Minibinder substitutions against a YgiT-type zinc finger domain protein

The target is a YgiT-type zinc finger domain protein from Leptospiraceae.

Target sequence: MRNKEWIDCPSCGAKNSMLLKSNVTENYSVKGYGFLKITGLNGHFCKVCKDGIFTRKSQNHINSVVAEFKAKKDAQVTIVADLISVDQMAKKLKLSRQSIHKMMTDGKIRYVFVGGIRLPLKKQTLTHKQ

Starting binder: MEERVEAIKEALDDGYAYIFKKRNGPSFVLYREDGTYIVQINDLETGEITFLDKDDDEIREFIREVIEESQ

Modelled complex:
Amino acid sequence: MRNKEWIDCPSCGAKNSMLLKSNVTENYSVKGYGFLKITGLNGHFCKVCKDGIFTRKSQNHINSVVAEFKAKKDAQVTIVADLISVDQMAKKLKLSRQSIHKMMTDGKIRYVFVGGIRLPLKKQTLTHKQ
Amino acid sequence: MEERVEAIKEALDDGYAYIFKKRNGPSFVLYREDGTYIVQINDLETGEITFLDKDDDEIREFIREVIEESQ
Repeated sequence: MRNKEWIDCPSCGAKNSMLLKSNVTENYSVKGYGFLKITGLNGHFCKVCKDGIFTRKSQNHINSVVAEFKAKKDAQVTIVADLISVDQMAKKLKLSRQSIHKMMTDGKIRYVFVGGIRLPLKKQTLTHKQ
Repeated sequence: MEERVEAIKEALDDGYAYIFKKRNGPSFVLYREDGTYIVQINDLETGEITFLDKDDDEIREFIREVIEESQ
């Protein structure tokens, strides 16, 4: 994919409002978990309305970091009996193990992170509807 | 209006993610995945994140509604 230069904001229509920002750090407030800094983001942002465009890699990075942040915090309060293996979740959802891992990385499946291992929550309302 | 809707959809088709930041409501992240469009809804009040699949017409209507609500 080629980088696209943005000049005017598509959201609000402001002329010459889109600013290219490379390798920026953004603070994210994750409700119920705290604050976290995410670095290395690339995109164009409107100086008027603050809407913008991230590279897809940058957005994937945000989702992955937030998901892991929650997963580490949830590990401190989750009862072991509420966890299942990736294999068990894959069978439950009729998806491949690879799909389960991708969905956890994307934040579509909740999990805890303990001992270097990702363990899905047994019962959860899936955030992605297919 | 339709020029802006199509500009945003073109960005999704080109492999970018588009972010609508809201001051008093959920924020939205839009992107294309596996032949459909994804709307990621970040509910700032609850901390919940929801992912919806949308087709071509649905994503255009979603973009239009969000732009109209911000005017």

Every structure and every verdict on binding here comes from computation, with nothing measured in the lab.

The first mutant, L12M with K21R, ranks higher than the starting design and becomes the parent. Binder Lys21 already rests against target Lys50. Arg21 adds a hydrogen bond to that residue's backbone, a salt bridge to target Glu26 and packing against target Phe45. Its broad guanidinium group plausibly helps, since position 12 has no steady contact either way, but the substitutions are not tested separately.

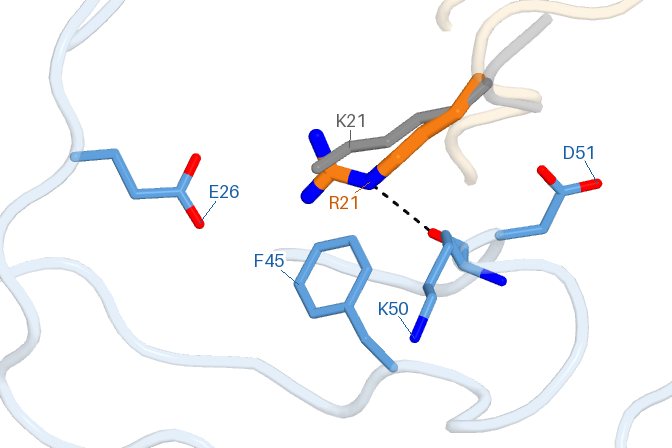
K21R with target Glu26, Phe45, Lys50 and Asp51, showing the old side chain in gray, the new one in orange and the target in blue. Here and below, any dashes link polar atoms that lie close in one sampled model; the text counts only contacts that most of the models share.

A11Y with R21W ranks level with the parent, which is kept. Binder Trp21 stays against target Lys50 but gives up Glu26 and Phe45, while position 11, in the first helix, trades target Trp6 for Ile53. Either the changes offset each other or the arginine's extra contacts are dispensable here.

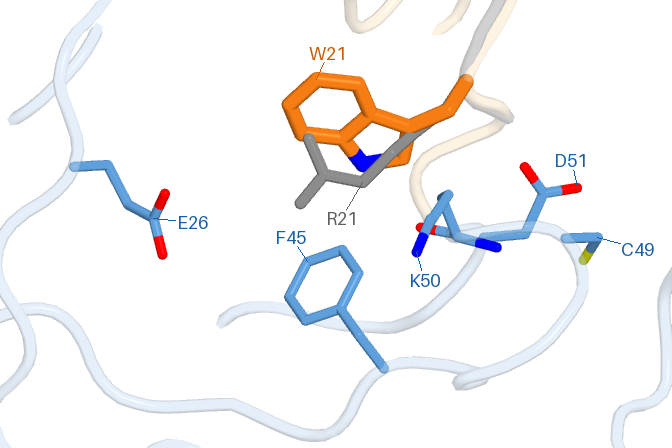
R21W beside target Glu26, Phe45, Lys50 and Asp51.

A7Y with Y18N is strongly disfavored by the calculation. Tyr18, on the binder's first strand, lies against target Trp6, Pro10, Gly52 and Ile53 and hydrogen-bonds to Ser11. The short asparagine hardly reaches this patch. Binder Tyr7 gains contacts with target Trp6, Asp8 and Pro10, so the missing ring at 18 is the likelier cause.

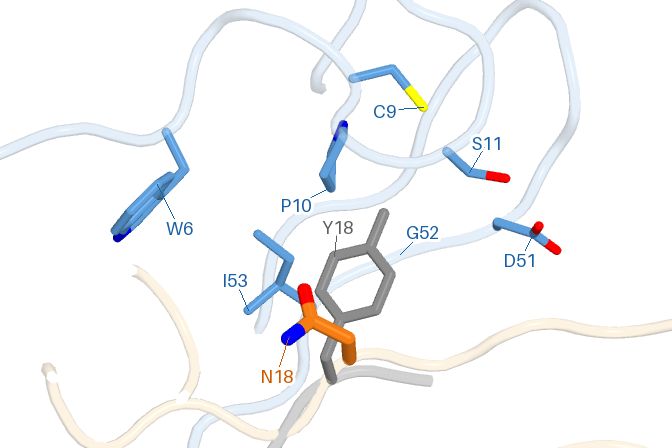
Y18N among target Trp6, Pro10, Ser11, Gly52 and Ile53.

Combining A17Y and F20H leaves the ranking about unchanged, and neither is retained. On the binder's first strand, Tyr17 reaches target Tyr28 and Ile62, and His20 hydrogen-bonds to target Asp51. However, the binder shifts and position 17 loses its backbone pairing with target Phe54, which may cancel the gains.

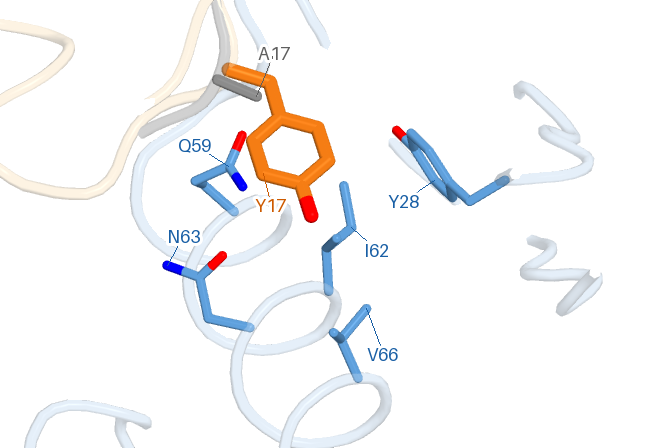
A17Y near target Tyr28, Gln59 and Ile62, with the old binder overlaid on the new pose.

The Y16L, F51T mutant ranks far lower. Binder Leu16 keeps target Ile53 but loses Thr55. On the binder's fourth strand, Phe51 lies across target Gly107, Lys108 and Thr127, whereas threonine only grazes Thr127 and His128. Two aromatic surfaces disappear together, and either loss could be responsible.

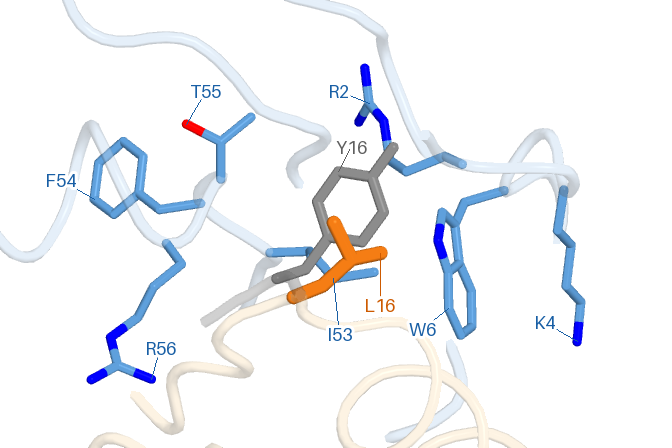
Y16L with target Ile53, Phe54 and Thr55.

A7S, D14W, T50L and F51W together rank lower. Binder Trp51 preserves the phenylalanine's packing, Ser7 meets target Pro10, and Leu50 has no lasting contact. Trp14 replaces the aspartate's salt bridges to target Arg2 and Lys4 with packing alone, possibly a poor trade beside two positive charges.

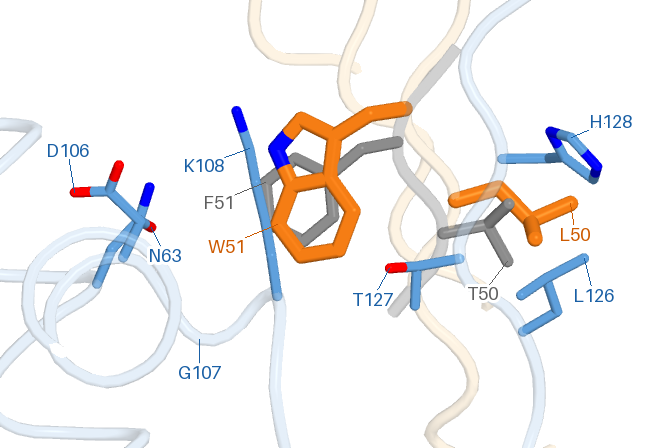
F51W and T50L near target Gly107, Lys108 and Thr127.

The calculation heavily disfavors Y16H with D53P. Like leucine, histidine at binder position 16 holds target Ile53 but not Thr55. Binder Pro53 touches target Lys129, while nearby binder Phe51 loses its packing against target Thr127. Proline lacks a backbone NH and may distort the strand, so both substitutions are suspects.

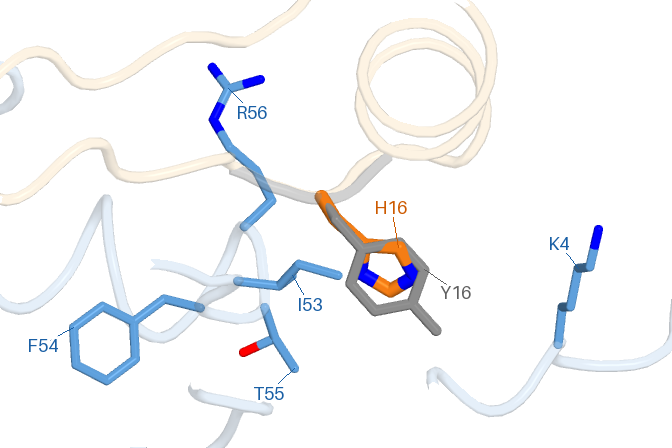
Y16H beside target Ile53, Thr55 and Arg56.

With E33Q and F51T, the design ranks much lower. Glu33, on the binder's second strand, forms salt bridges with target Arg56, Lys102 and Lys108, and neutral glutamine loses them all. Binder Thr51 leaves the phenylalanine's patch and merely brushes target Ser29. Lost charge pairing and lost packing may both contribute.

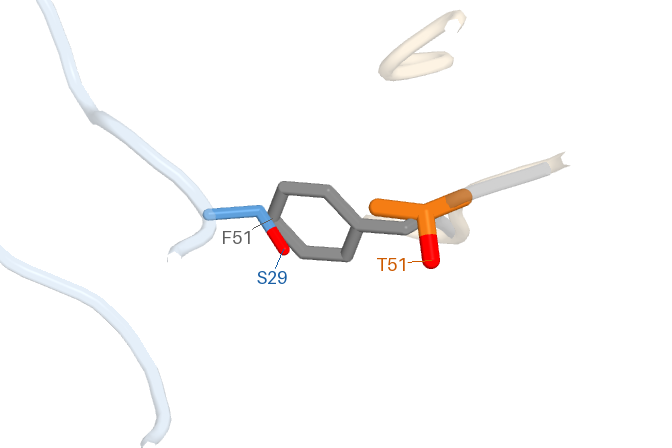
F51T and target Ser29, with the old binder overlaid on the new pose.

A mutant carrying L44F, E45Q, F51A and D53M ranks far below the parent. The binder's loop positions 44 and 45 lose only marginal contact with target Lys31. Binder Met53 gains packing along target Thr127, His128 and Lys129, but that apparently cannot replace the ring removed from position 51.

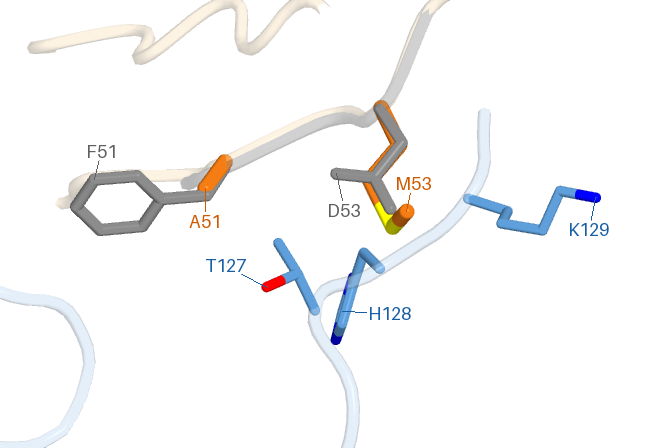
F51A and D53M near target Thr127, His128 and Lys129, with the old binder overlaid on the new pose.

A7E with R60E is neither favored nor disfavored, so the parent stays. Binder Glu7 leans on target Pro10 without finding a salt bridge, and position 60, in the second helix, has no steady contact before or after. Charge changes without a partner seem to matter little here.

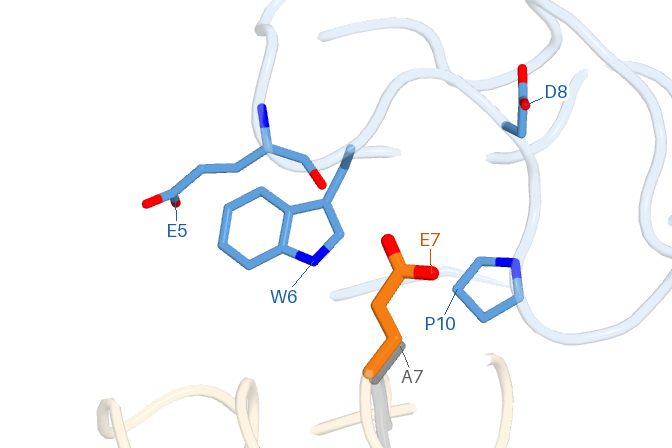
A7E with target Glu5, Trp6, Asp8 and Pro10.

The set E10Q, I19F, E33Q and I49Q is disfavored. Binder Phe19 keeps the backbone pairing with target Gly52 and broadens its packing, while Gln49 remains peripheral. Gln10 loses a salt bridge to target Arg2, and Gln33 swaps its salt bridges for a hydrogen bond to target Lys108. Removing these negative charges probably outweighs the added packing.

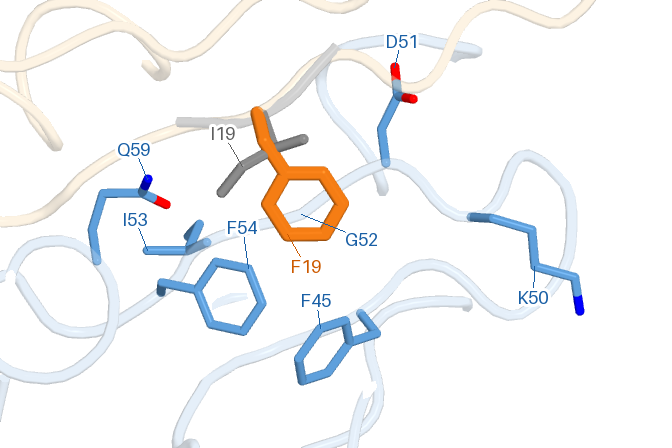
I19F among target Phe45, Asp51, Gly52, Ile53 and Phe54.

T50L with F51S ranks far lower. Neither new residue keeps a steady hold on the target, the binder moves, and its Glu33 loses the salt bridge to target Lys102. Since binder Thr50 has little contact to lose, the small polar side chain at 51 is the more likely problem.

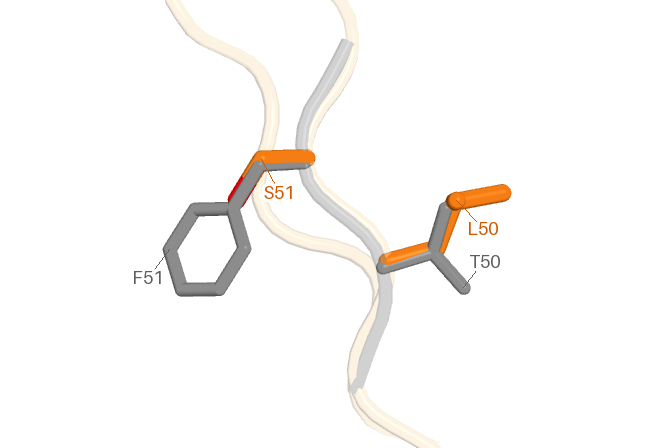
F51S and T50L, with the old binder overlaid on the new pose and no target residue near enough to draw.

Pairing Y18W with T50S sends the design far down the ranking. Binder Trp18 has the same partners as the tyrosine, including the hydrogen bond to target Ser11, and Ser50 loses only a glancing contact with target Thr127. The contacts do not explain this drop.

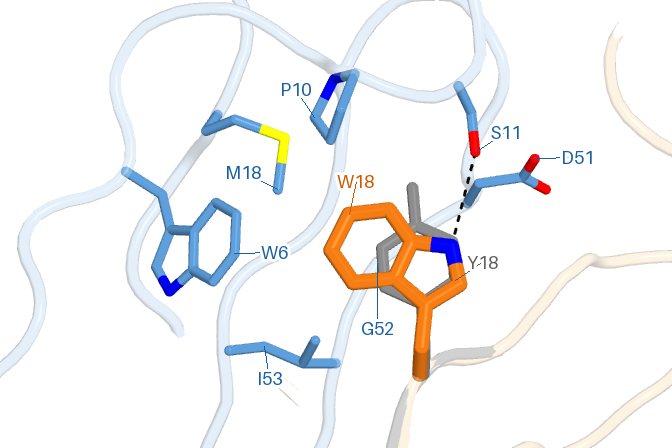
Y18W with target Trp6, Pro10, Ser11, Gly52 and Ile53.

R4I, D14W, I49E and T50H are strongly disfavored as a group. Binder Ile4 still touches target Pro10 but cannot make the arginine's hydrogen bonds to the Pro10 and Ser11 backbone. Salt bridges also vanish from binder positions 14, 21 and 23, and His50 finds no partner. A new bridge from binder Glu49 to target Lys70 seems too little to compensate.

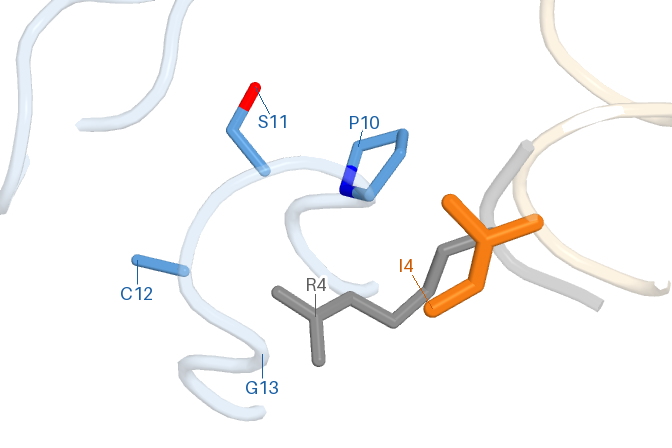
R4I beside target Pro10, Ser11, Cys12 and Gly13.

A7I with P26Y is favored by the calculation, and both carry forward into the new parent. Binder Ala7 scarcely reaches target Pro10, while isoleucine packs against it. Tyr26, like the proline it replaces, has no steady target contact. Better hydrophobic contact at 7 is a reasonable explanation, though removing proline from the binder's second strand could also help.

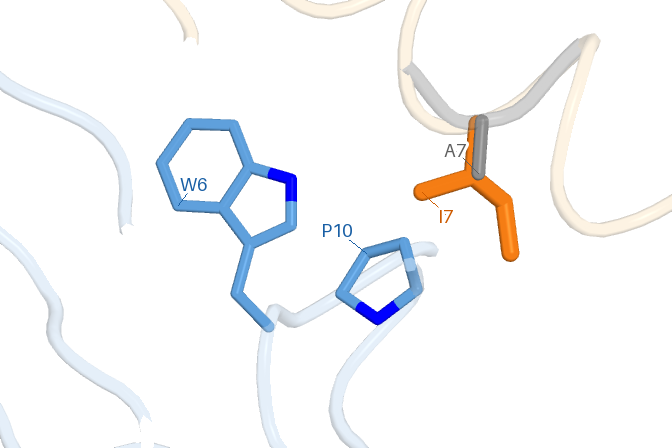
A7I next to target Trp6 and Pro10.

The E10Q, V29A, G35D, I49T mutant ranks higher and takes over as the parent. Binder position 10 exchanges a salt bridge, in this parent to target Lys4, for packing against Arg2. Ala29 mostly withdraws from target Gln59, which binder Tyr31 now contacts, while Asp35 and Thr49 make little or no contact. Binder Ile19 and Phe20 gain packing on target Phe45 and Asp51, respectively. The interface may settle better, but no single substitution can be credited.

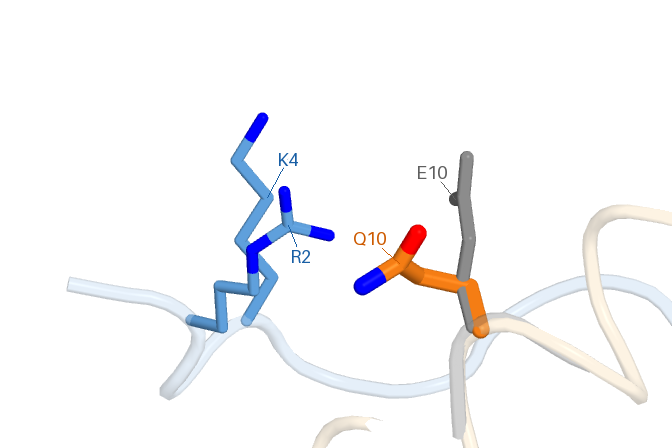
E10Q with target Arg2 and Lys4.

Introducing R4H, R21W, L44P and L52N lowers the ranking sharply. Binder Trp21 again loses target Glu26 and Phe45, and binder Ile19 also comes off Phe45. His4 hydrogen-bonds to the backbone of target Pro10 instead of Ser11, while positions 44 and 52 remain marginal. Because the earlier mutant containing R21W ties with its parent, the tryptophan alone may not account for this result.

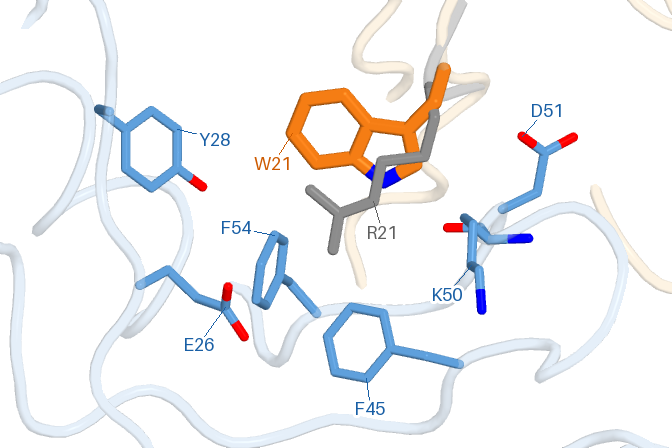
R21W near target Glu26, Phe45, Lys50 and Asp51.

Y18W with D55N ranks lower, leaving the parent in place. Binder Trp18 keeps the tyrosine's contacts and adds target Trp6, and loop position 55 stays off the interface. Again the contacts offer no explanation, although two losses with different accompanying substitutions suggest that tryptophan suits this site less well.

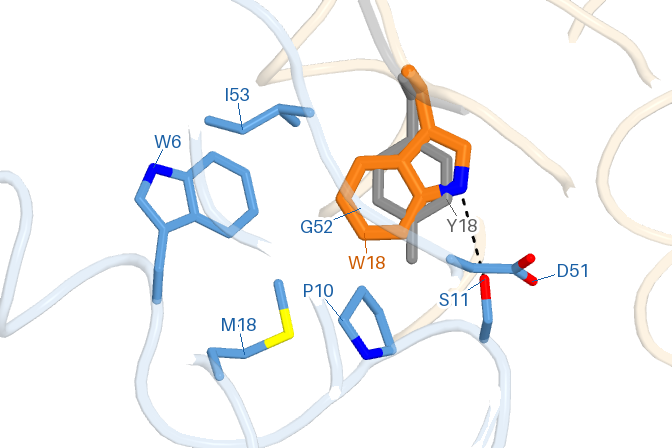
Y18W among target Trp6, Pro10, Ser11, Gly52 and Ile53.

The best design overall carries A7I, E10Q, L12M, K21R, P26Y, V29A, G35D and I49T. It ranks far above the start, and its interface is predicted with confidence.

Final binder: MEERVEIIKQAMDDGYAYIFRKRNGYSFALYREDDTYIVQINDLETGETTFLDKDDDEIREFIREVIEESQ

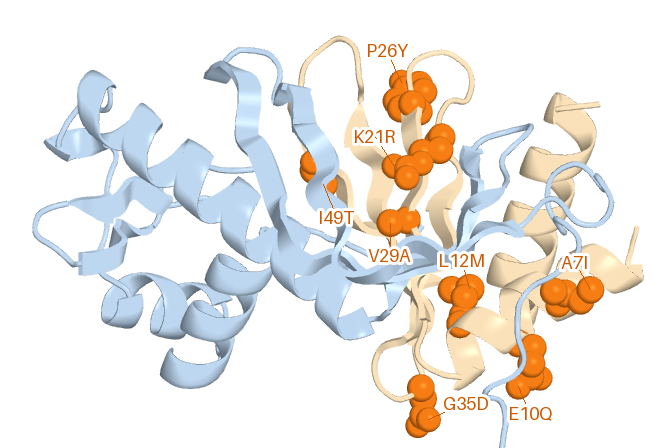
The whole final complex, with the target in pale blue, the binder in pale orange and side chains that differ from the start as orange spheres.

For this target, the predictions favor a binder strand whose positions 17 and 19 pair with the backbone of target Phe54 and Gly52. That strand does best with tyrosine at 16, spanning target Ile53 and Thr55, and tyrosine at 18, covering target Pro10 and hydrogen-bonding to Ser11. Binder Phe51 supplies another aromatic surface against target Gly107, Lys108 and Thr127, and a hydrophobic residue at 7 may help beside target Pro10.

Around this packing, the favored designs match the target's polar groups. Binder Glu33 faces target Arg56, Lys102 and Lys108, and binder Asp14 faces target Arg2. Arginines at binder positions 4 and 21 reach the target's Ser11 backbone and Glu26, respectively.

The clearest thing to avoid is a small residue at binder position 51, since every such mutant ranks far lower. The calculation also disfavors mutants that replace Tyr16, Tyr18 or Arg4, or remove the charge at 14 or 33. All of these substitutions come in combinations, so the preferences are inferences about predicted binding, firmest where the same pattern recurs.